User: The target is an SH2 domain-containing protein from Poeciliinae: METEGAAVRSIYYGRIGSKVTEKLLEMFGRDGSFLLRDSETVPGAYCLCVRKAPFVHTYRLERDGGGWYLQDLRGRLLRFGTVESLINHYRSHPTCHQGVAPLSIPLDRAMVPSNWIQGLVYMEMNGGSSQSGQ

The starting design is a 65-residue minibinder: MKAEEYIEIIKQLKTPEEISAYVLKRKNQIPKEDKKIIFDYMEGHPFAPASWFSVAFYLKKILLR

Folding the sequences together gives this model.
């Protein structure tokens, strides 16, 4: 993500996990709000997370020799040179691609208190569940 | 039908909305213990699809408290 522009870096939350993502988008987002985070299970992969109540839709973002792409979409696999161009594509073509919820408004990290995020991540680690459970 | 069989069917569905609809239509057919097995698998299994977390999180709240 360091090689991406400011627009991508501003919505990249790092290693926050699925439960914290739910709470962030519930607390600070609205339908169409989206963010990026690390994949919990695939090294080098990321997750594009989009609120479409009552769910957060999560798409694994991966890179290969041909570029960046979203995994598990129906139809032709589209590859992009940058994460920014991928996001711009799916923002410009809502509903044309099965399985991609509308990307309407980036959830900028500047609007979220850092201590709030750190506190939630800490609580999830100390909550005792082995996974993204309660 | 066993929890594992429900999980295999859910793997064939594409969206949180489809999975939610499938489970909700069958909420009275699935024993509480099997619901817990299904949702815990969806929520935390290392190789579960990433979008499954939100569906399991939601369904646990409305079906299991």
């Amino acid at each position: 993500m360091e090689t991406e522009g400011a627009a991508v870096r501003s919505i990249y939350y790092g290693r926050i996990g699925s439960k914290v993502t739910e709470k962030l988008l519930e607390m600070f987002g609205r339908d169409g709000s989206f963010l990026l985070r690390d994949s919990e299970t695939v090294p080098g992969a990321y997750c594009l997370c989009v609120r479409k109540a009552p769910f957060v839709h999560t798409y694994r973002l991966e890179r290969d020799g041909g570029g960046w792409y979203l995994q598990d979409l129906r139809g032709r696999l589209l590859r992009f040179g940058t994460v920014e161009s991928l996001i711009n594509h799916y923002r410009s073509h809502p509903t044309c691609h099965q399985g991609v919820a509308p990307l309407s408004i980036p959830l900028d990290r500047a609007m979220v208190p850092s201590n709030w995020i750190q506190g939630l991540v800490y609580m999830e680690m100390n909550g005792g569940s082995s996974q993204s459970g309660q | 039908m066993k929890a594992e069989e429900y999980i295999e069917i859910i793997k064939q569905l594409k969206t949180p909305e489809e999975i939610s609809a499938y489970v909700l239509k069958r909420k009275n057919q699935i024993p509480k213990e099997d619901k817990k097995i299904i949702f815990d698998y969806m929520e935390g299994h290392p190789f579960a699809p990433a979008s499954w977390f939100s569906v399991a999180f939601y369904l646990k709240k409305i079906l299991l408290r």

Where does it sit?

Advisor: Binder helices 2 and 4 meet a target strand running through Phe55, Val56, His57 and Thr58. Helix 4 also reaches a target helix bearing Ser18, Lys19 and Glu22. These structures and all binding changes are computed predictions, not laboratory measurements.

User: With that binder as the template, is Glu17→Leu likely to reinforce the interaction?

Advisor: No, it likely undermines it severely. Binder Glu17, in helix 2, forms a salt bridge with target Lys52, lies against target Phe55 and hydrogen-bonds to target His57. Leucine can make neither polar link, which may be why no reliable complex emerges.

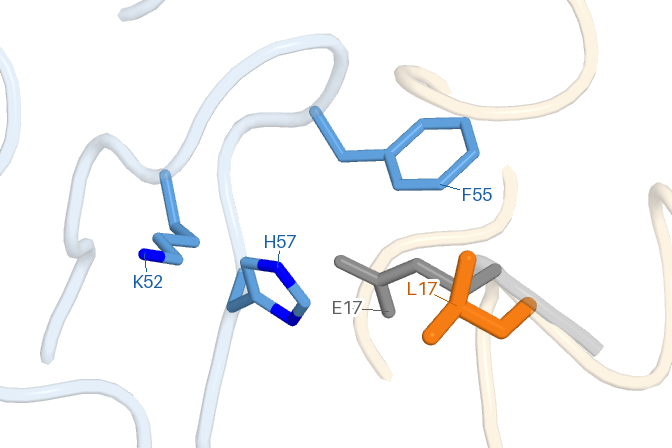
Glu17→Leu, with the old side chain gray, the new one orange, and target Lys52, Phe55 and His57 blue. Here and below, any dashes link polar atoms that lie close in one sampled model; the text follows the consensus of the predictions, so the two can differ.

User: What is the expected affinity change for Glu43→Leu?

Advisor: A predicted decrease. Neither residue at this helix 3 position touches the target steadily, yet binder Glu17 loses its hydrogen bond to target His57, suggesting an indirect effect.

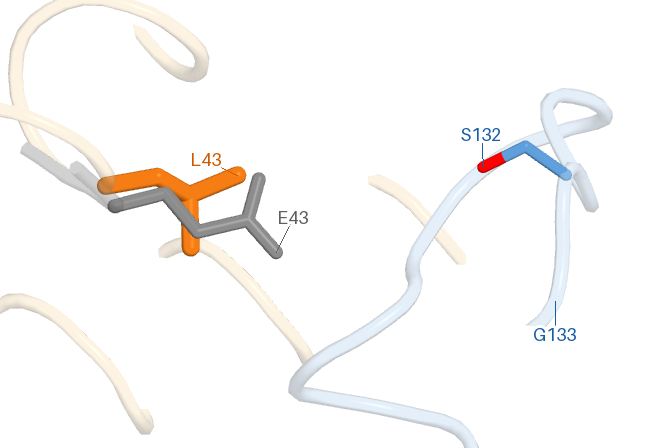
Glu43→Leu near target Ser132 and Gly133.

User: Predict how Ala50→Val affects complex formation.

Advisor: It is predicted to be essentially unaffected. Binder Ala50, in helix 4, rests on target Thr58. Valine loses that contact, which therefore seems dispensable.

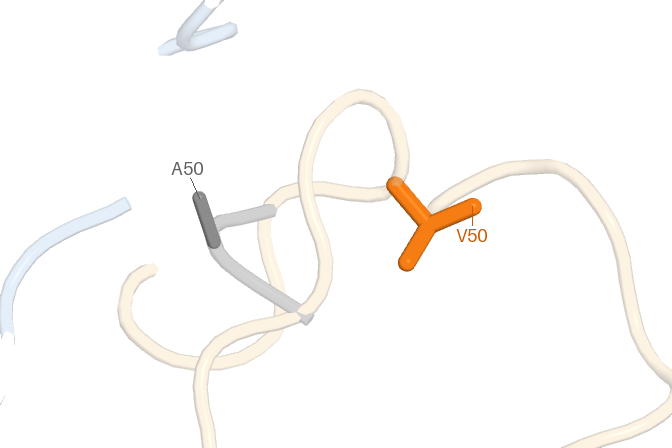
Ala50→Val, with the old binder overlaid on the new pose.

User: Is Glu43→Ile likely to strengthen the interaction?

Advisor: No, it is predicted to weaken it greatly. Like glutamate, isoleucine has no stable target partner here, so the contacts leave this loss unexplained.

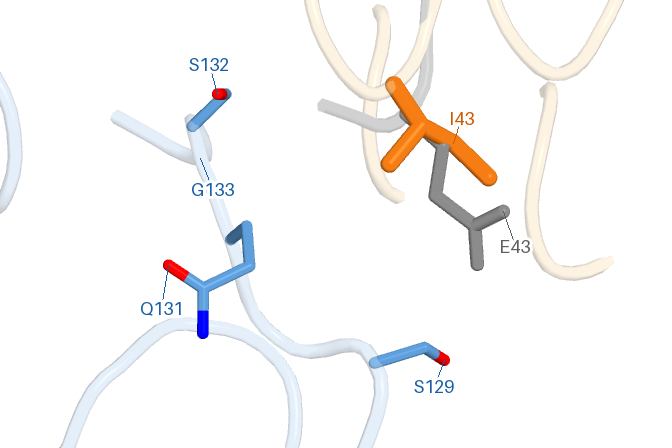
Glu43→Ile near target Ser129, Gln131, Ser132 and Gly133.

User: What affinity change is expected from Ala50→Ser?

Advisor: None to speak of is predicted. Serine sits against target Thr58 as alanine does, and its hydroxyl brings no evident benefit.

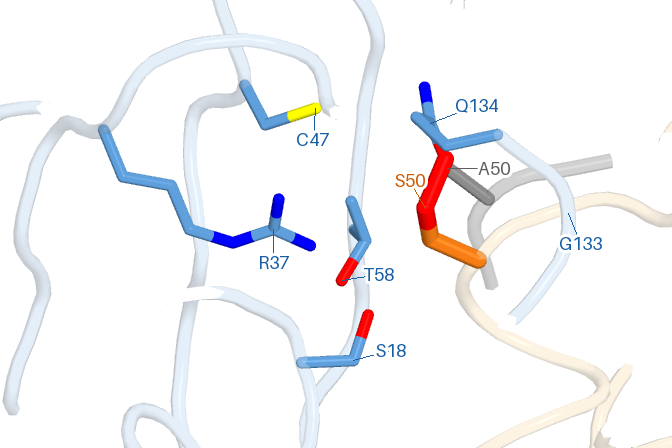
Ala50→Ser with target Ser18, Arg37, Cys47 and Thr58.

User: How should Glu17→Tyr affect complex formation?

Advisor: The prediction is about unchanged. Tyrosine gives up the salt bridge but still touches target Phe55, and both contacts and hydrogen-bonds to target His57. Binder Pro16, Ser20 and Ala50 lose touch with target His57, Phe55 and Thr58, respectively. Set beside leucine, this suggests the hydrogen bond matters more than the charge.

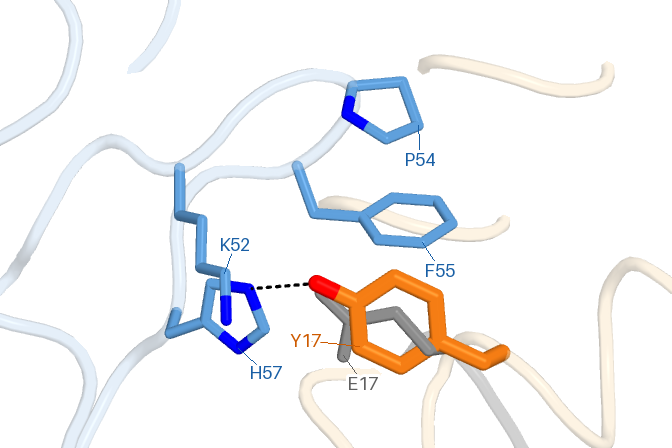
Glu17→Tyr with target Lys52, Pro54, Phe55 and His57.

User: Is Ser54→Leu likely to reinforce the interaction?

Advisor: No, it likely undermines it badly. Binder Ser54, in helix 4, nestles against target Phe55 and Val56, hydrogen-bonding to target Glu22 and the Val56 backbone. Leucine yields no dependable pose, plausibly because it is bulkier and lacks the hydroxyl.

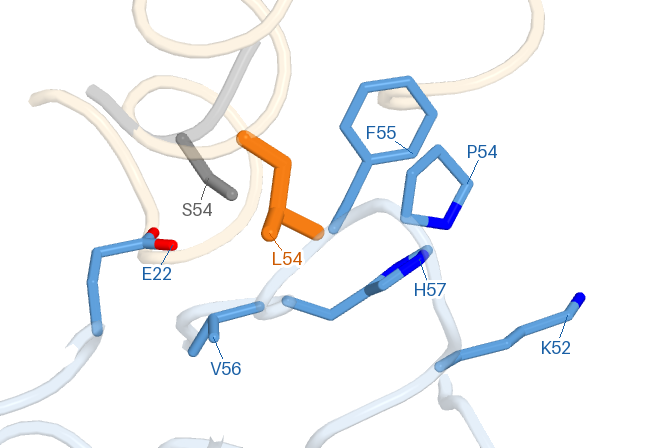
Ser54→Leu overlaid on the template's pose, with target Glu22, Phe55 and Val56.

User: What is the expected affinity change for Tyr58→Gly?

Advisor: A large predicted decrease. The binder's tyrosine covers target Pro54 and Phe55, and without it the binder's placement is uncertain. Glycine removes that nonpolar surface and may also loosen helix 4.

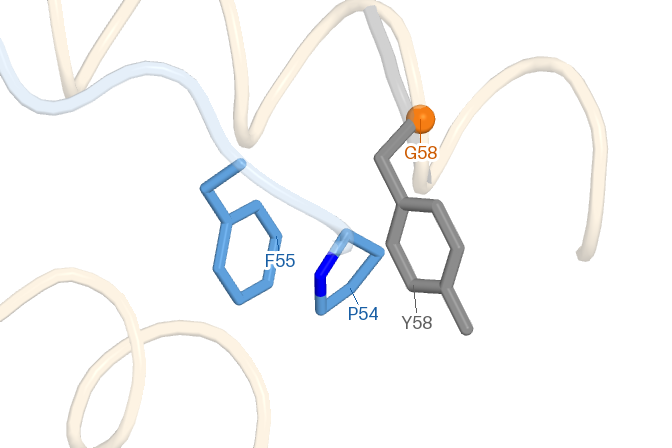
Tyr58→Gly overlaid on the template's pose, with target Pro54 and Phe55.

User: Predict the effect of Lys14→Leu on complex formation.

Advisor: It is predicted to be favoured, and this variant becomes the template. Both side chains at this loop position lie against target Arg74. Leucine probably keeps the packing while removing repulsion between positive charges.

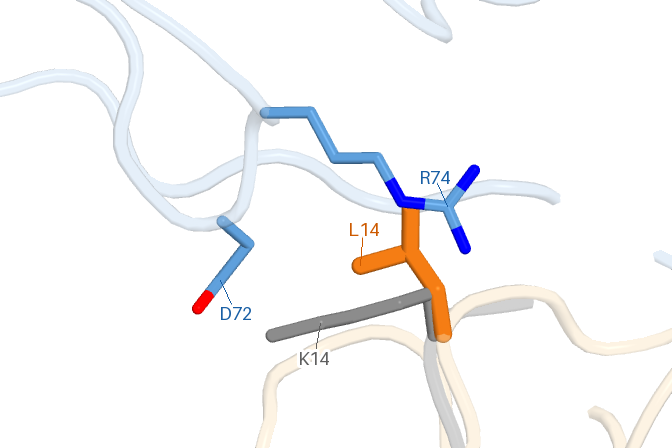
Lys14→Leu with target Asp72 and Arg74.

User: Is Phe57→Tyr likely to strengthen the interaction?

Advisor: No, it likely leaves it as is. Either ring in helix 4 leans on target Lys19 and Glu22, and the hydroxyl adds no new contact. The template keeps phenylalanine.

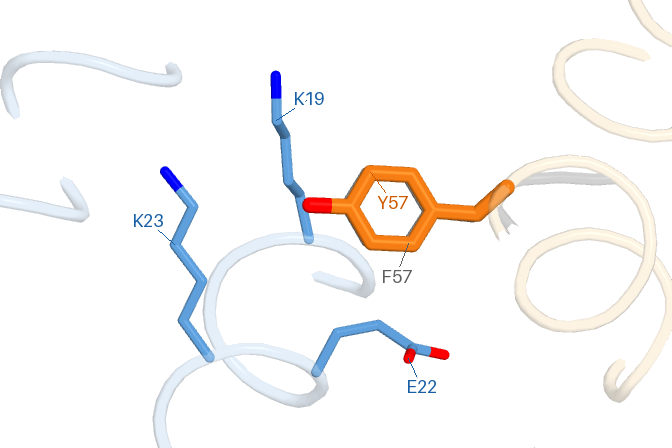
Phe57→Tyr with target Lys19, Glu22 and Lys23.

User: What should Ser54→Arg do to affinity?

Advisor: A steep drop is expected, with no credible bound arrangement. Arginine could in principle pair with target Glu22, but it is probably too long for the spot where serine bonds to both that residue and the target's Val56 backbone.

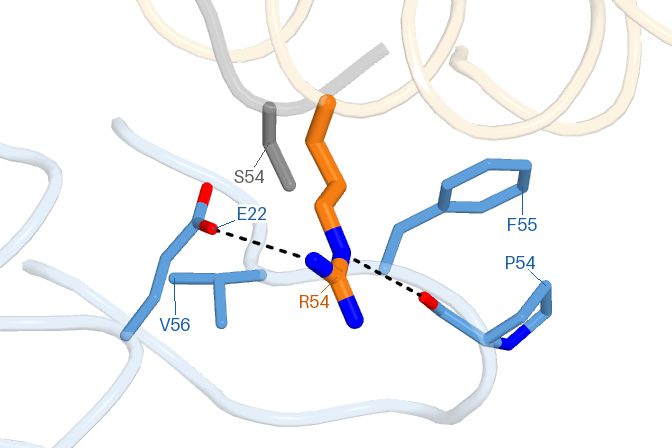
Ser54→Arg with target Glu22, Pro54, Phe55 and Val56.

User: Predict complex formation for Lys14's replacement changing again, in Leu14→Glu + Pro16→Glu + Glu17→Tyr + Pro46→Tyr.

Advisor: It is predicted to be strongly disfavoured, with no reliable pose. In the template, Leu14 meets target Arg74, Pro16 and Glu17 meet target Phe55 and His57, and loop residue Pro46 grazes target Thr41. Tyrosine at 17 is tolerated alone in the starting design, but no single substitution can be blamed here.

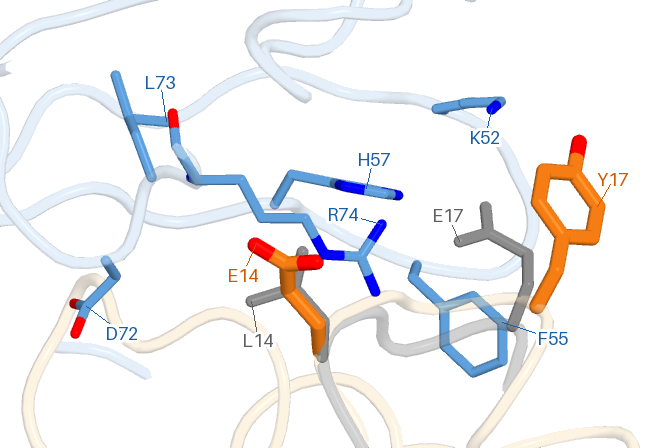
Leu14→Glu + Glu17→Tyr overlaid on the template's pose, with target Lys52, Phe55, His57 and Arg74.

User: Is Leu14→Ala + Phe53→Arg + Ser54→Asp + Tyr58→Lys likely to reinforce the interaction?

Advisor: No, it likely undermines it severely, and the binder cannot be placed confidently. Charges replace the rings lying on the target's helix and its Pro54 and Phe55, aspartate would face target Glu22, and alanine offers target Arg74 less surface. Any of these could contribute.

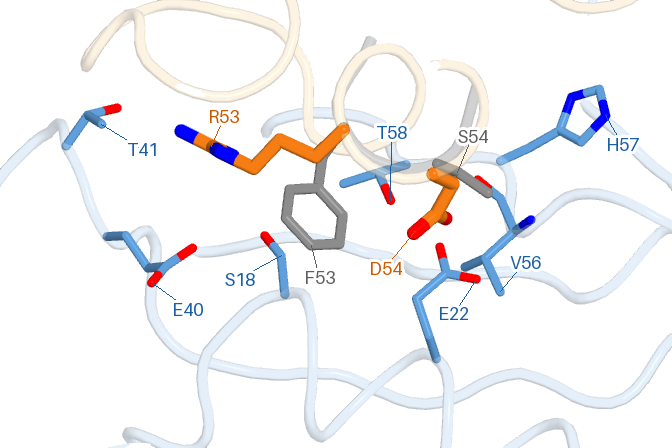
Phe53→Arg + Ser54→Asp overlaid on the template's pose, with target Ser18, Glu22 and Val56.

User: What is the expected affinity change for Phe53→Tyr?

Advisor: A predicted increase, so tyrosine joins the template. This helix 4 ring stays on target Ser18 and Lys19 but leaves target Glu22. Binder Ser54 gains contact with target Phe55, while binder Ser51 loses its hydrogen bond to the target's Thr58 backbone and binder Phe57 leaves target Lys19. A hydroxyl may suit this polar patch, though the contacts do not clearly explain the gain.

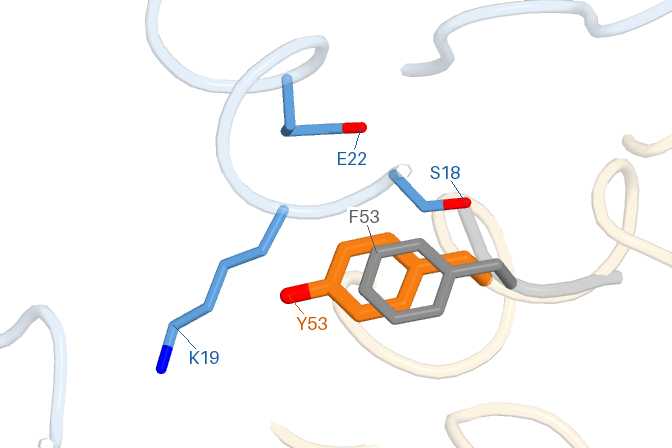
Phe53→Tyr with target Ser18, Lys19 and Glu22.

User: How should Tyr53→Trp affect complex formation?

Advisor: It is predicted to be disfavoured. Tryptophan adds contact with target Glu22 and restores binder Ser51's hydrogen bond, but binder Ser54 comes away from target Phe55. The larger ring may seat helix 4 less well.

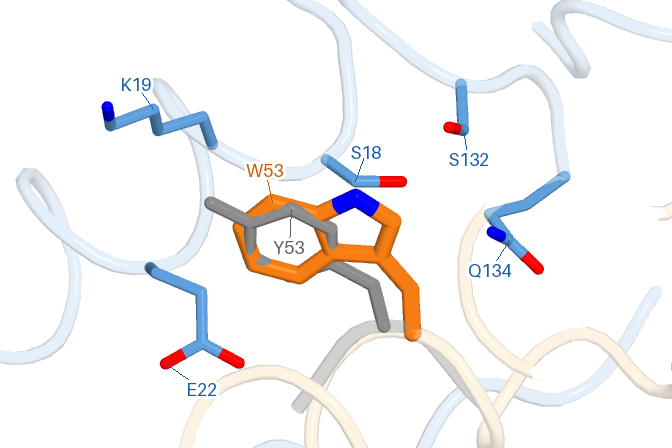
Tyr53→Trp with target Ser18, Lys19 and Glu22.

User: Is Pro16→Ala likely to strengthen the interaction?

Advisor: No, it is predicted to weaken it. The helix 2 proline touches target Phe55 and His57, whereas alanine reaches only the former. The binder shifts, and although its Ser51 bonds to the target's Thr58 backbone, its Glu17 loses target Lys52, Phe55 and His57. Proline seems to position its neighbour.

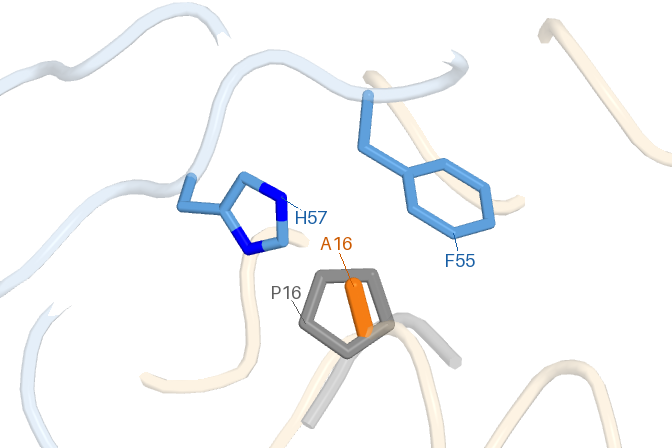
Pro16→Ala with target Phe55 and His57.

User: What affinity change is expected from Glu17→Trp + Tyr53→Leu + Ser54→Asp + Tyr58→Gln?

Advisor: A large predicted decrease, without a trustworthy pose. The variant replaces the binder's polar partners for target Lys52, His57 and Glu22, along with two interface rings. Their separate costs cannot be untangled.

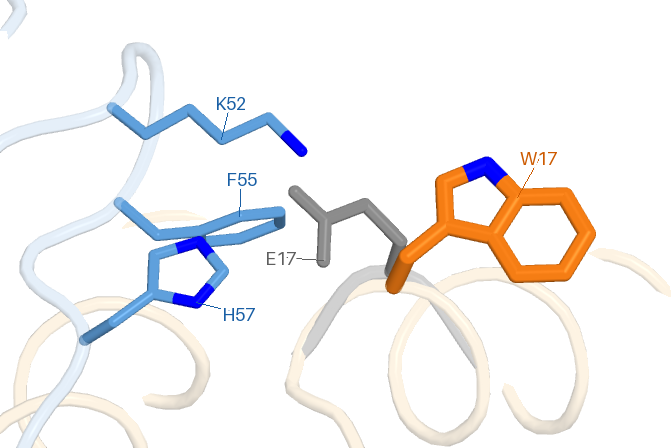
Glu17→Trp overlaid on the template's pose, with target Lys52, Phe55 and His57.

User: Predict complex formation for Ser20→Tyr + Gln29→Glu + Ala50→Pro + Phe57→Val.

Advisor: It is predicted to be favoured, and all four enter the template. Binder Pro50 fits against target Cys47, Thr58 and Arg60, where alanine only brushes the surface. Binder Tyr20 keeps serine's contact with target Phe55, and binder Tyr53 gains target Glu22. Valine drops phenylalanine's faint touch on that glutamate, and position 29 in helix 2 has no steady contact either way. Proline's packing is a plausible contributor, but no variant isolates it.

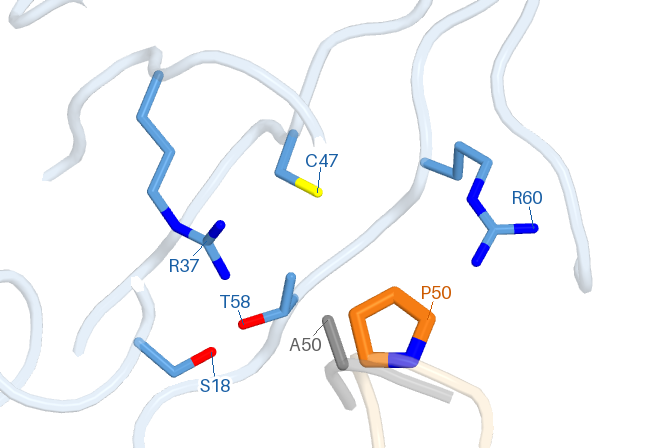
Ala50→Pro with target Cys47, Thr58 and Arg60.

User: Is Pro16→Thr + Ser51→Met + Tyr53→Trp + Ser54→Ala likely to reinforce the interaction?

Advisor: No, it likely undermines it greatly, leaving no convincing complex. Alanine lacks serine's hydroxyl for target Glu22, and methionine adds bulk where binder Ser51 skims target Thr58. The proline on target Phe55 and His57 also goes, and tryptophan at 53 is unfavourable alone in an earlier template. The cost may be shared.

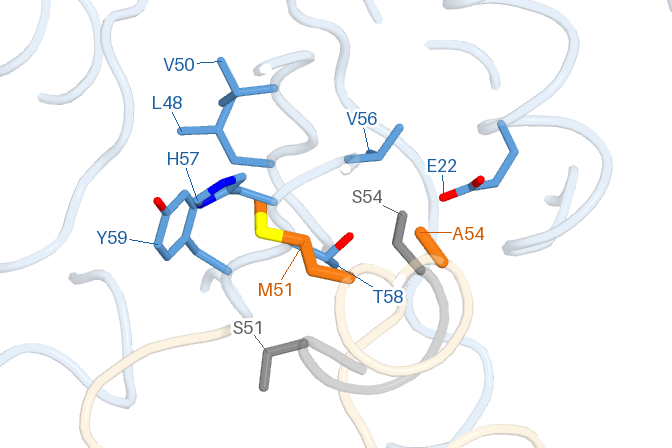
Ser51→Met + Ser54→Ala overlaid on the template's pose, with target Glu22, Val56, His57 and Thr58.

User: Which design comes out best overall?

Advisor: The one carrying Lys14→Leu + Ser20→Tyr + Gln29→Glu + Ala50→Pro + Phe53→Tyr + Phe57→Val. Its interface is confidently modelled, and its predicted binding is far better than the starting design's.

Its sequence is: MKAEEYIEIIKQLLTPEEIYAYVLKRKNEIPKEDKKIIFDYMEGHPFAPPSWYSVAVYLKKILLR

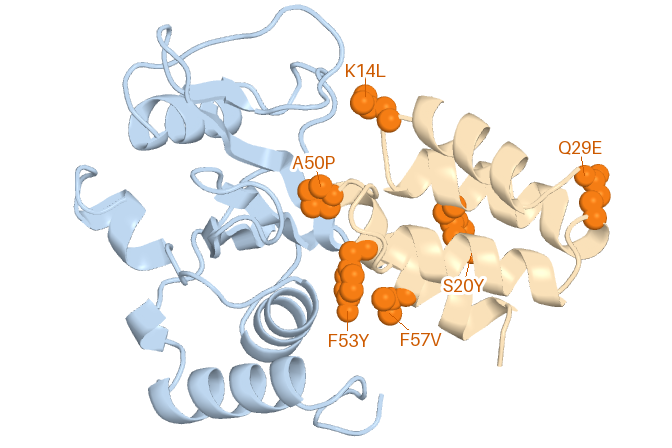
The final complex, with the target pale blue, the binder pale orange and side chains that differ from the start as orange spheres.

User: What does this target want from a binder?

Advisor: The predictions favour surrounding target Phe55, here with binder Pro16, Glu17, Tyr20, Ser54, Val55 and Tyr58. On the binder, they favour proline at 16, a hydrogen-bond partner for target His57 at 17, a small hydroxyl-bearing serine at 54 and an aromatic ring at 58. Leucine is preferred to lysine at 14, beside target Arg74, and tyrosine to phenylalanine or tryptophan at 53, against the target's helix. Binder positions 50 and 57 are more tolerant, with proline and valine supported only as part of a combination.

The predictions argue against bulk at binder position 54, leucine at 17, alanine at 16, stripping the ring from 58, and replacing several of these central residues at once. They also disfavour leucine or isoleucine in place of binder Glu43, even though it makes no steady contact with the target.